Student: A tryptophan on a helix of bacterial phenylacetate-CoA oxygenase subunit PaaJ lies against two loops of my nanobody design. I number both chains sequentially, without an antibody scheme.

The target: MTPEEKIWQLLEEVSDPEIPVLSILDLGVLRQVQVREDGKVQVTITPTYSGCPAMNTIATDVKLKLLSEGYKDVAVDLQLSPAWTTDWLTLEGKRKLEAYGIAPPVEPDGDIHALFGRDPVVRCPLCQSKSTRLVSQFGSTSCKAHYQCQDCLEPFDYFKCLK

The starting binder: DVQLVESGGGLVQPGGSLRLSCAASGFKFYIYTMGWFRQAPGKEREFIGAIQYDGGNTYYAVSEKGRFTISRDNSKNTLYLQMNSLRPEDTAVYYCAALLDHNADPSDASNYDYWGQGTLVTVSS

In silico complex, binder last:
Amino acid sequence: MTPEEKIWQLLEEVSDPEIPVLSILDLGVLRQVQVREDGKVQVTITPTYSGCPAMNTIATDVKLKLLSEGYKDVAVDLQLSPAWTTDWLTLEGKRKLEAYGIAPPVEPDGDIHALFGRDPVVRCPLCQSKSTRLVSQFGSTSCKAHYQCQDCLEPFDYFKCLK
Amino acid sequence: DVQLVESGGGLVQPGGSLRLSCAASGFKFYIYTMGWFRQAPGKEREFIGAIQYDGGNTYYAVSEKGRFTISRDNSKNTLYLQMNSLRPEDTAVYYCAALLDHNADPSDASNYDYWGQGTLVTVSS
Repeated sequence: MTPEEKIWQLLEEVSDPEIPVLSILDLGVLRQVQVREDGKVQVTITPTYSGCPAMNTIATDVKLKLLSEGYKDVAVDLQLSPAWTTDWLTLEGKRKLEAYGIAPPVEPDGDIHALFGRDPVVRCPLCQSKSTRLVSQFGSTSCKAHYQCQDCLEPFDYFKCLK
Repeated sequence: DVQLVESGGGLVQPGGSLRLSCAASGFKFYIYTMGWFRQAPGKEREFIGAIQYDGGNTYYAVSEKGRFTISRDNSKNTLYLQMNSLRPEDTAVYYCAALLDHNADPSDASNYDYWGQGTLVTVSS
């Protein structure tokens, strides 16, 4: 096991503070780990959107986790380019979101929704109905939107992809 | 020791299909992006495609999209390449490779940390 592999495994315990069910690996937020010959650790993370206030918390949590494991010189770099994309969200990340009652992000694939500014068709994570409506652009956090299923009547949040 | 062992190569007729496997050991397979490459005699190593570390997304060279399918089974530490509609031009040694750095371009062979020894695929009438 390389030093970088060990750090990747340790960082599985670091979660998004706005969506605590998701690790930074599940989100595709953790991009790179390097351990230098002098023992310095560099960790690169990318936020799901620019200006996300949770990224300072994630950076701190990464650093604290590694310090608690005995690493002495840790730098966490915030990388804004390339921007986070839904392609980086893992299968496990999507599964965890749905199990937690949060609809995972859908790619705007250049369809009529993107052209006319319409919201994406969001499937209810509880009953799988496509008959859902946007209630608010702001759910429990700024990274989520609030929806209601028209079939099962349950409210749920949708995880937004904000570029 | 790290090992990547390709299997499933052999002789196949044009239009046929073949499934390659890559068995991994000695590293934490489930955190690595996995790639497939090939090298025909006298040619440079060519990128075929890659798959995200938990199988969530796949990337293909434009020329191979639609004929080849990459999959992985992290419970078995195994990477797969399903090749359909094979042509004589697909004759090559096929390699699997592992890449830890998720910022690195998976189409660039120089970014990969570990390589298999390859399995020969021959497409001939």

Tutor: Keep in mind that every structure and outcome here comes from computation, with no assay behind it.

Student: In the binder's CDR3, L100 touches target E4 and W8, H102 touches W8 and pairs backbones with R31, and N103 meets R31 and Q79. In CDR1, F27 grazes target E5. How would F27N+L100F+H102K+N103Q change the interaction?

Tutor: It is predicted to weaken it. Binder N27 gains a hydrogen bond to target E5, F100 also reaches E5, and Q103 keeps its partners. But K102 holds only target W8, and losing the backbone pairing may outweigh those gains.

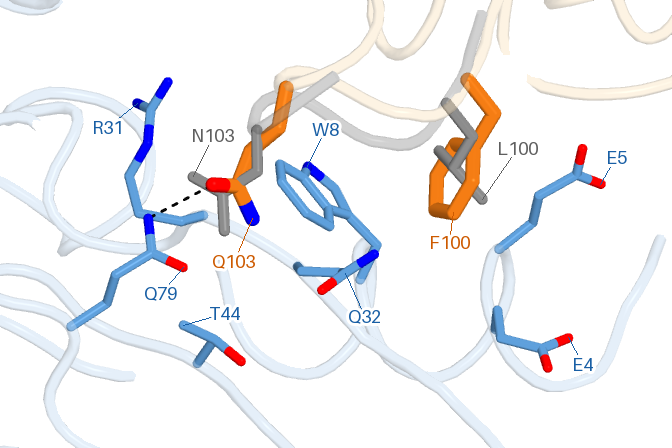
L100F+N103Q near target E4, E5, W8, R31 and Q79, with old side chains gray, new ones orange and target residues blue. Each close-up shows one of several predicted models, with close polar atoms joined by dashes; the text goes by what most predictions agree on, which may be fewer bonds.

Student: Binder Y32 hydrogen-bonds to target E5, while H102 lies against target W8 and R31. Is Y32R+H102Y a gain-of-affinity mutant?

Tutor: No, predicted affinity falls sharply. The mutant cannot be placed reliably, so no contacts tell us which substitution is responsible.

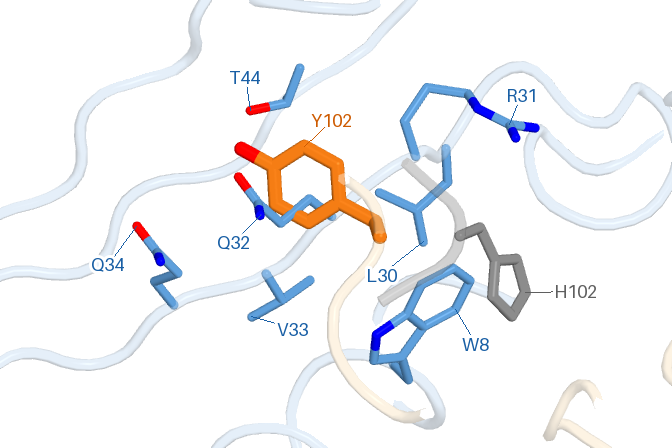
H102Y overlaid on the working design's pose, near target W8, R31 and Q32.

Student: In CDR2, D54 hydrogen-bonds to target T90 and the backbone of L91 and E92, while G55 skims L91. Changing both along with the neighbors of target R31, is D54V+G55W+H102Y+N103W tolerated?

Tutor: No, much of the predicted affinity is lost, and the pose is uncertain. Valine cannot accept aspartate's hydrogen bonds, and the larger rings may crowd the interface.

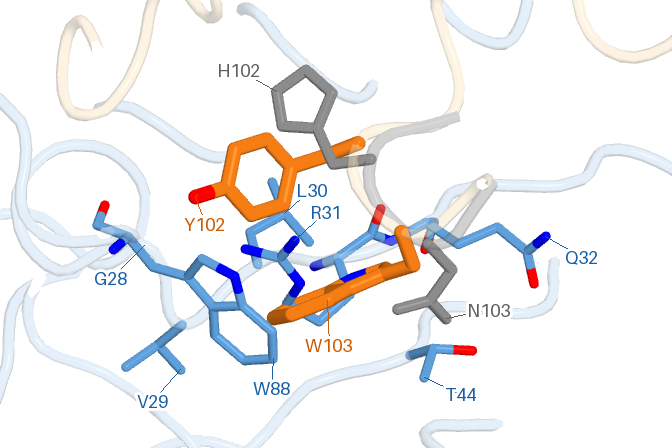
H102Y+N103W overlaid on the working design's pose, near target R31, Q32 and W88.

Student: Binder I31 rests on target E5 and W8, and N103 hydrogen-bonds to target Q79. Would ordering I31H+N103M give me a better binder?

Tutor: No, a far worse one is expected. Without a trustworthy pose, I can only suggest that histidine fits the helix poorly or that the lost amide matters.

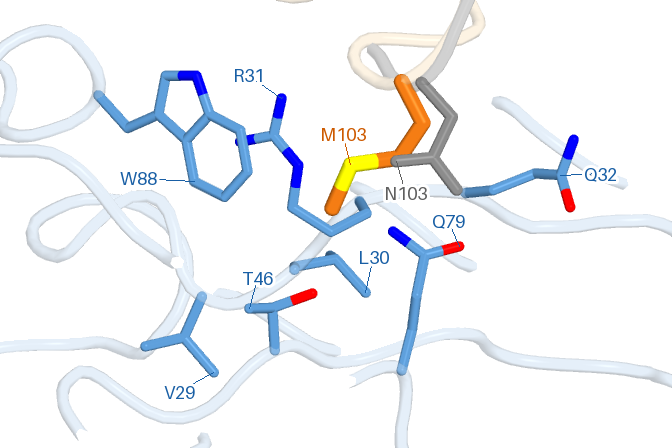
N103M overlaid on the working design's pose, near target R31, Q79 and W88.

Student: Binder N57 touches target D87, and Y114 in CDR3 brushes target T2 and E5. Binder Y32 and N103 bond to target E5 and Q79. Does Y32H+N57R+N103V+Y114R leave binding intact?

Tutor: No, it impairs modelled binding. The geometry is unresolved, though valine's inability to replace the bond to target Q79 could contribute.

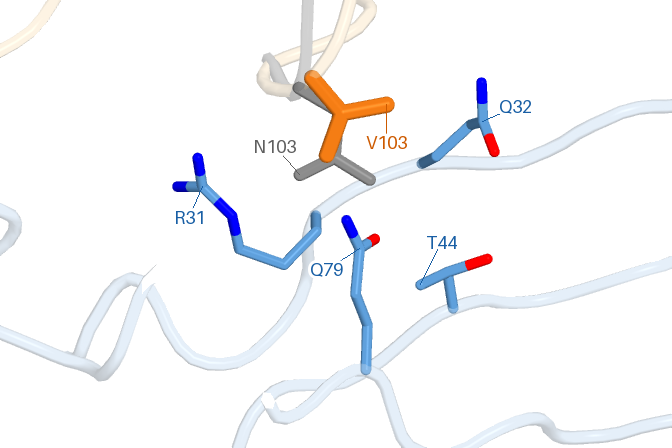
N103V near target R31, Q32, T44 and Q79.

Student: Binder K28 touches target E5, Y30 and D101 hydrogen-bond to target E12 and Q32, and H102 pairs with target R31. How would K28H+Y30H+D101Y+H102Q change the interaction?

Tutor: It would weaken it greatly, by prediction. No dependable arrangement emerges, perhaps because polar contacts in CDR1 and CDR3 are disturbed together.

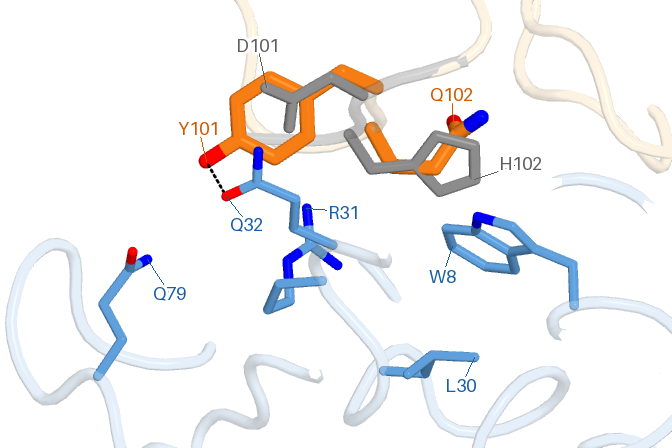
D101Y+H102Q near target W8, R31 and Q32.

Student: Is D54I+N103Y, which replaces the binder's hydrogen-bond partners for target T90 and Q79, a gain-of-affinity mutant?

Tutor: No, it reduces computed affinity, so the starting sequence remains the working design. The placement is doubtful, but both positions may prefer compact polar side chains.

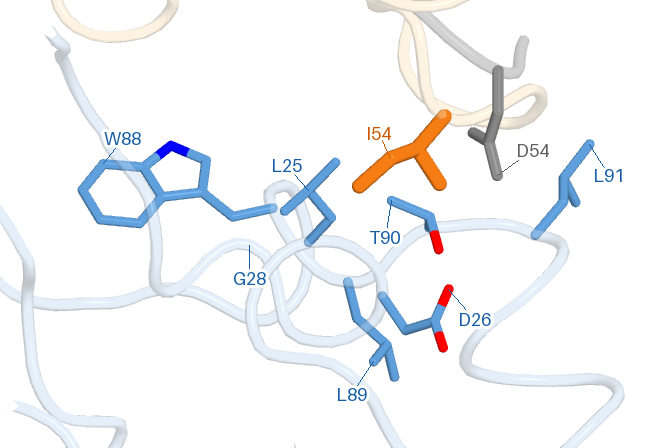
D54I overlaid on the working design's pose, near target W88, T90 and L91.

Student: Binder K28, N57 and D101 meet target E5, D87 and Q32 respectively, and H102 meets target W8 and R31. Is K28L+N57R+D101N+H102R tolerated without loss of affinity?

Tutor: Yes, and predicted affinity even improves greatly, making this the working design. Binder L28 spreads across target M1, E5 and Q9, and R57 forms a salt bridge with target D87. N101 touches target Q32 without the hydrogen bond, while R102 preserves the contacts with target W8 and R31, backbone pairing included. The unchanged N103 now hydrogen-bonds to target R31 and reaches P82. Broader helix packing and a better-seated CDR3 may explain the gain, but no substitution can be credited alone.

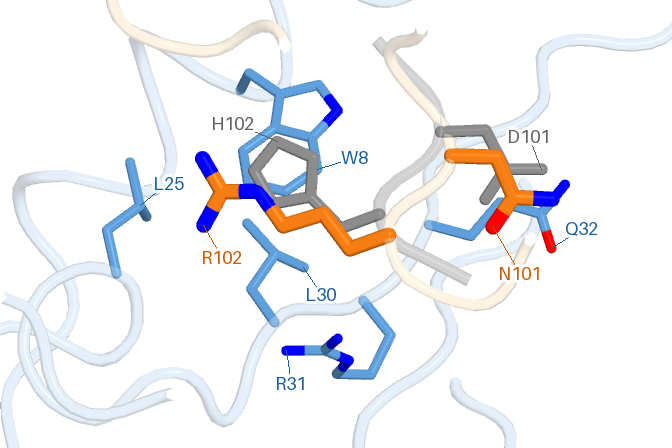
D101N+H102R near target W8, R31 and Q32.

Student: With binder I31 against target E5 and W8, and R57 bridging to target D87, would ordering I31L+R57N give me a better binder?

Tutor: Yes, a better one is predicted, and it becomes the working design. L31 keeps the same partners, while the restored N57 trades the salt bridge for a hydrogen bond to target D87's backbone. The bridge is evidently dispensable. Leucine's different branching may suit the helix, or the backbone bond may help.

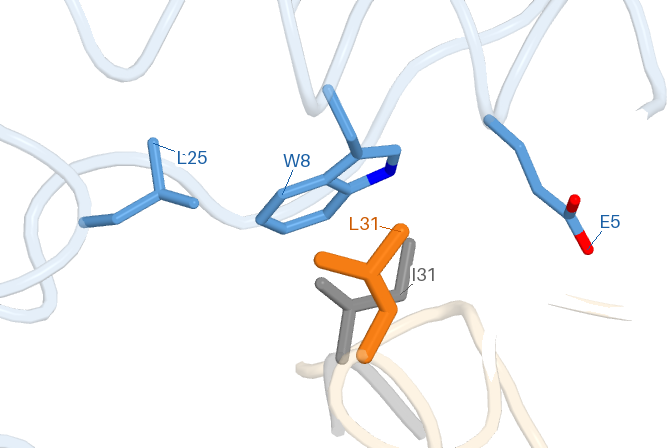
I31L near target E5, W8 and L25.

Student: Binder Q52 and Y53 hydrogen-bond to the target backbone at D87 and W88, and Y53 leans on target T90. Does Q52M+Y53R leave binding intact?

Tutor: No, modelled binding suffers badly. M52 finds no lasting contact, and R53 turns to target L25, touching it and bonding to its backbone. Letting go of the target's D87–T90 stretch is the likely cost.

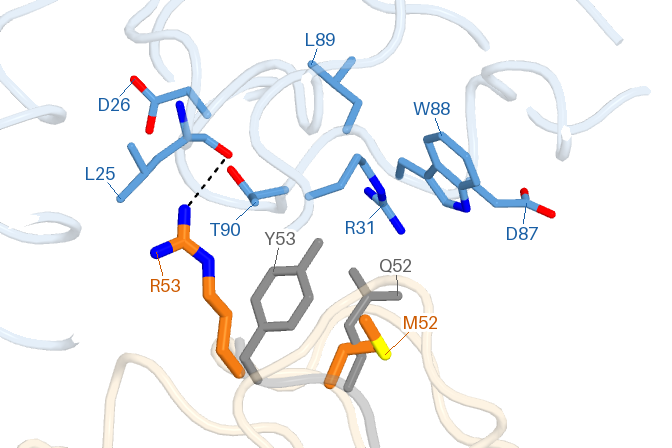
Q52M+Y53R near target L25, D87, W88 and T90.

Student: Binder D54 holds target T90 and L91, N101 touches target Q32, R102 lies on target W8 and R31, and Y114 grazes target T2 and E5. How would D54S+N101S+R102H+Y114R change the interaction?

Tutor: It is expected to weaken it severely. S101 and H102 keep their predecessors' contacts and R114 stays marginal, but S54 bonds to target D87's backbone instead. Binder L31 and N103 also lose target E5 and P82. Position 54 is a plausible culprit, though not an isolated one.

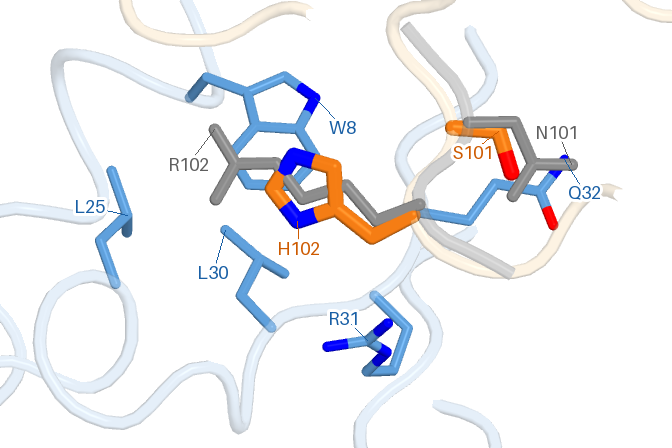
N101S+R102H near target W8, R31 and Q32.

Student: Binder L31 and L100 both touch target W8, and L31 also meets E5. Is L31Y+L100M a gain-of-affinity mutant?

Tutor: No, predicted affinity drops. Y31 touches target W8, Q9 and L25, and M100 adds target E4 and E5. Yet Y31 hydrogen-bonds to target E12 while binder Y30 loses that bond, suggesting the larger ring displaces a useful neighbor.

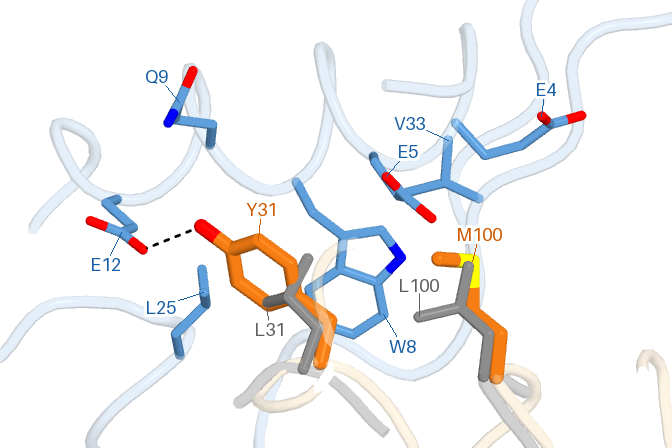
L31Y+L100M near target E4, E5, W8, Q9, E12 and L25.

Student: Binder L28 covers target M1, E5 and Q9, and its backbone bonds to E5. F27 and G55 skim target E5 and L91, and N101 touches target Q32. Is F27R+L28Y+G55F+N101Y tolerated?

Tutor: No, computed affinity declines. Y28 keeps the packing and bonds to target Q9, but lacks the backbone bond to E5. R27, F55 and Y101 gain no partners, and N57 loses its bond to target D87. The lost hydrogen bonds may count for more than the new one.

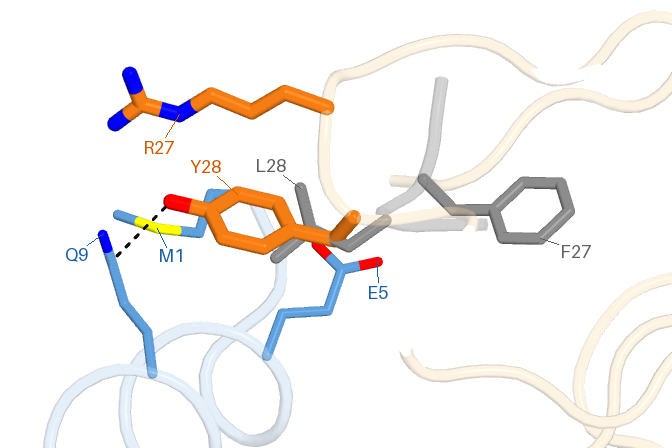
F27R+L28Y near target M1, E5 and Q9.

Student: Binder Y32 bonds to target E5, which F27 and Y114 only brush, and Y53 holds target W88 and T90. Would ordering F27R+Y32H+Y53R+Y114D give me a better binder?

Tutor: No, the prediction is a much worse one. H32 keeps the bond, but R27 has no stable partner, R53 scarcely reaches the target, and D114 puts negative charge near target E5. Repulsion and a loosened CDR2 could both contribute.

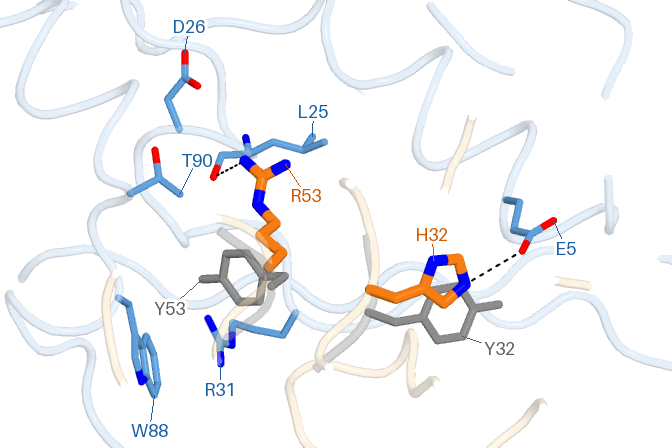
Y32H+Y53R near target E5, L25, W88 and T90.

Student: Binder L28 and Y32 both touch and hydrogen-bond to target E5. Does L28P+Y32F leave binding intact?

Tutor: No, predicted binding is heavily impaired. The binder shifts, P28 lands on target W8, and F32 makes no consistent contact. Proline lacks a backbone NH and phenylalanine a hydroxyl, so removing those donors to target E5 probably unseats CDR1.

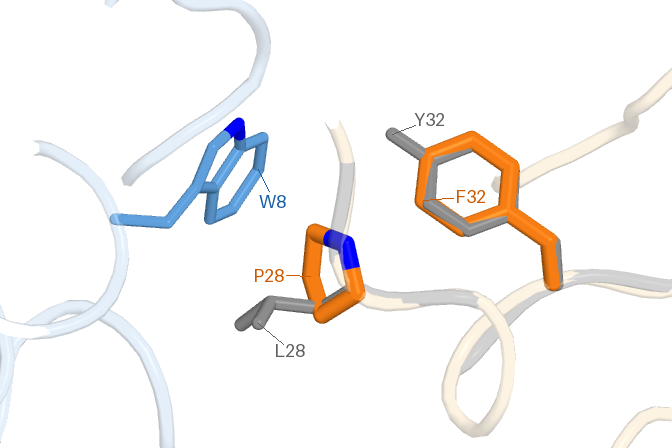
L28P+Y32F near target W8, with the working design overlaid on the mutant's pose.

Student: Which design comes out best overall?

Tutor: The one carrying K28L+I31L+D101N+H102R. It is predicted to bind far better than the start, with a confidently modelled interface.

Its sequence: DVQLVESGGGLVQPGGSLRLSCAASGFLFYLYTMGWFRQAPGKEREFIGAIQYDGGNTYYAVSEKGRFTISRDNSKNTLYLQMNSLRPEDTAVYYCAALLNRNADPSDASNYDYWGQGTLVTVSS

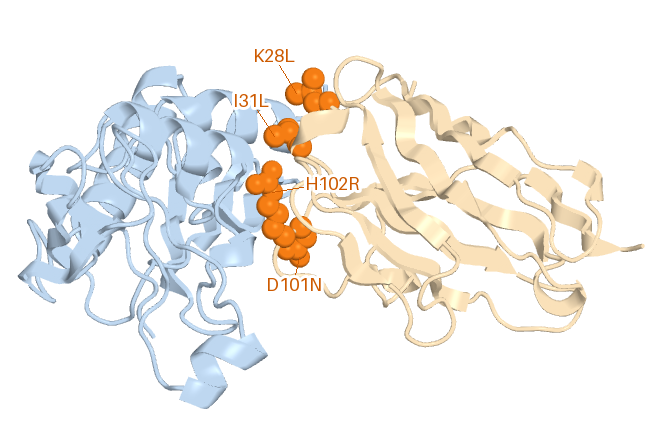
The whole complex, with the target pale blue, the binder pale orange and the side chains of K28L+I31L+D101N+H102R as orange spheres.

Student: So what does this target want from a binder?

Tutor: Every mutant combines substitutions, so individual preferences are inferences. Against the target's W8 helix, the predictions favor leucines at binder positions 28, 31 and 100. They also favor hydrogen-bond donors for its glutamates: Y32 and the backbone of L28 for target E5, and Y30 for target E12.

Beside target R31 and Q32, they favor small amides at binder positions 101 and 103, flanking an R102 that touches target W8 and keeps the backbone pairing. Along target D87–L91, they favor binder Q52, Y53, D54 and N57, whose polar groups bond to the target's backbone.

They argue against proline at binder position 28, arginine at 53, rings at 31, hydrophobic replacements at 54 or 103, and an acid near target E5. Extra packing seems a poor trade when it costs established hydrogen bonds.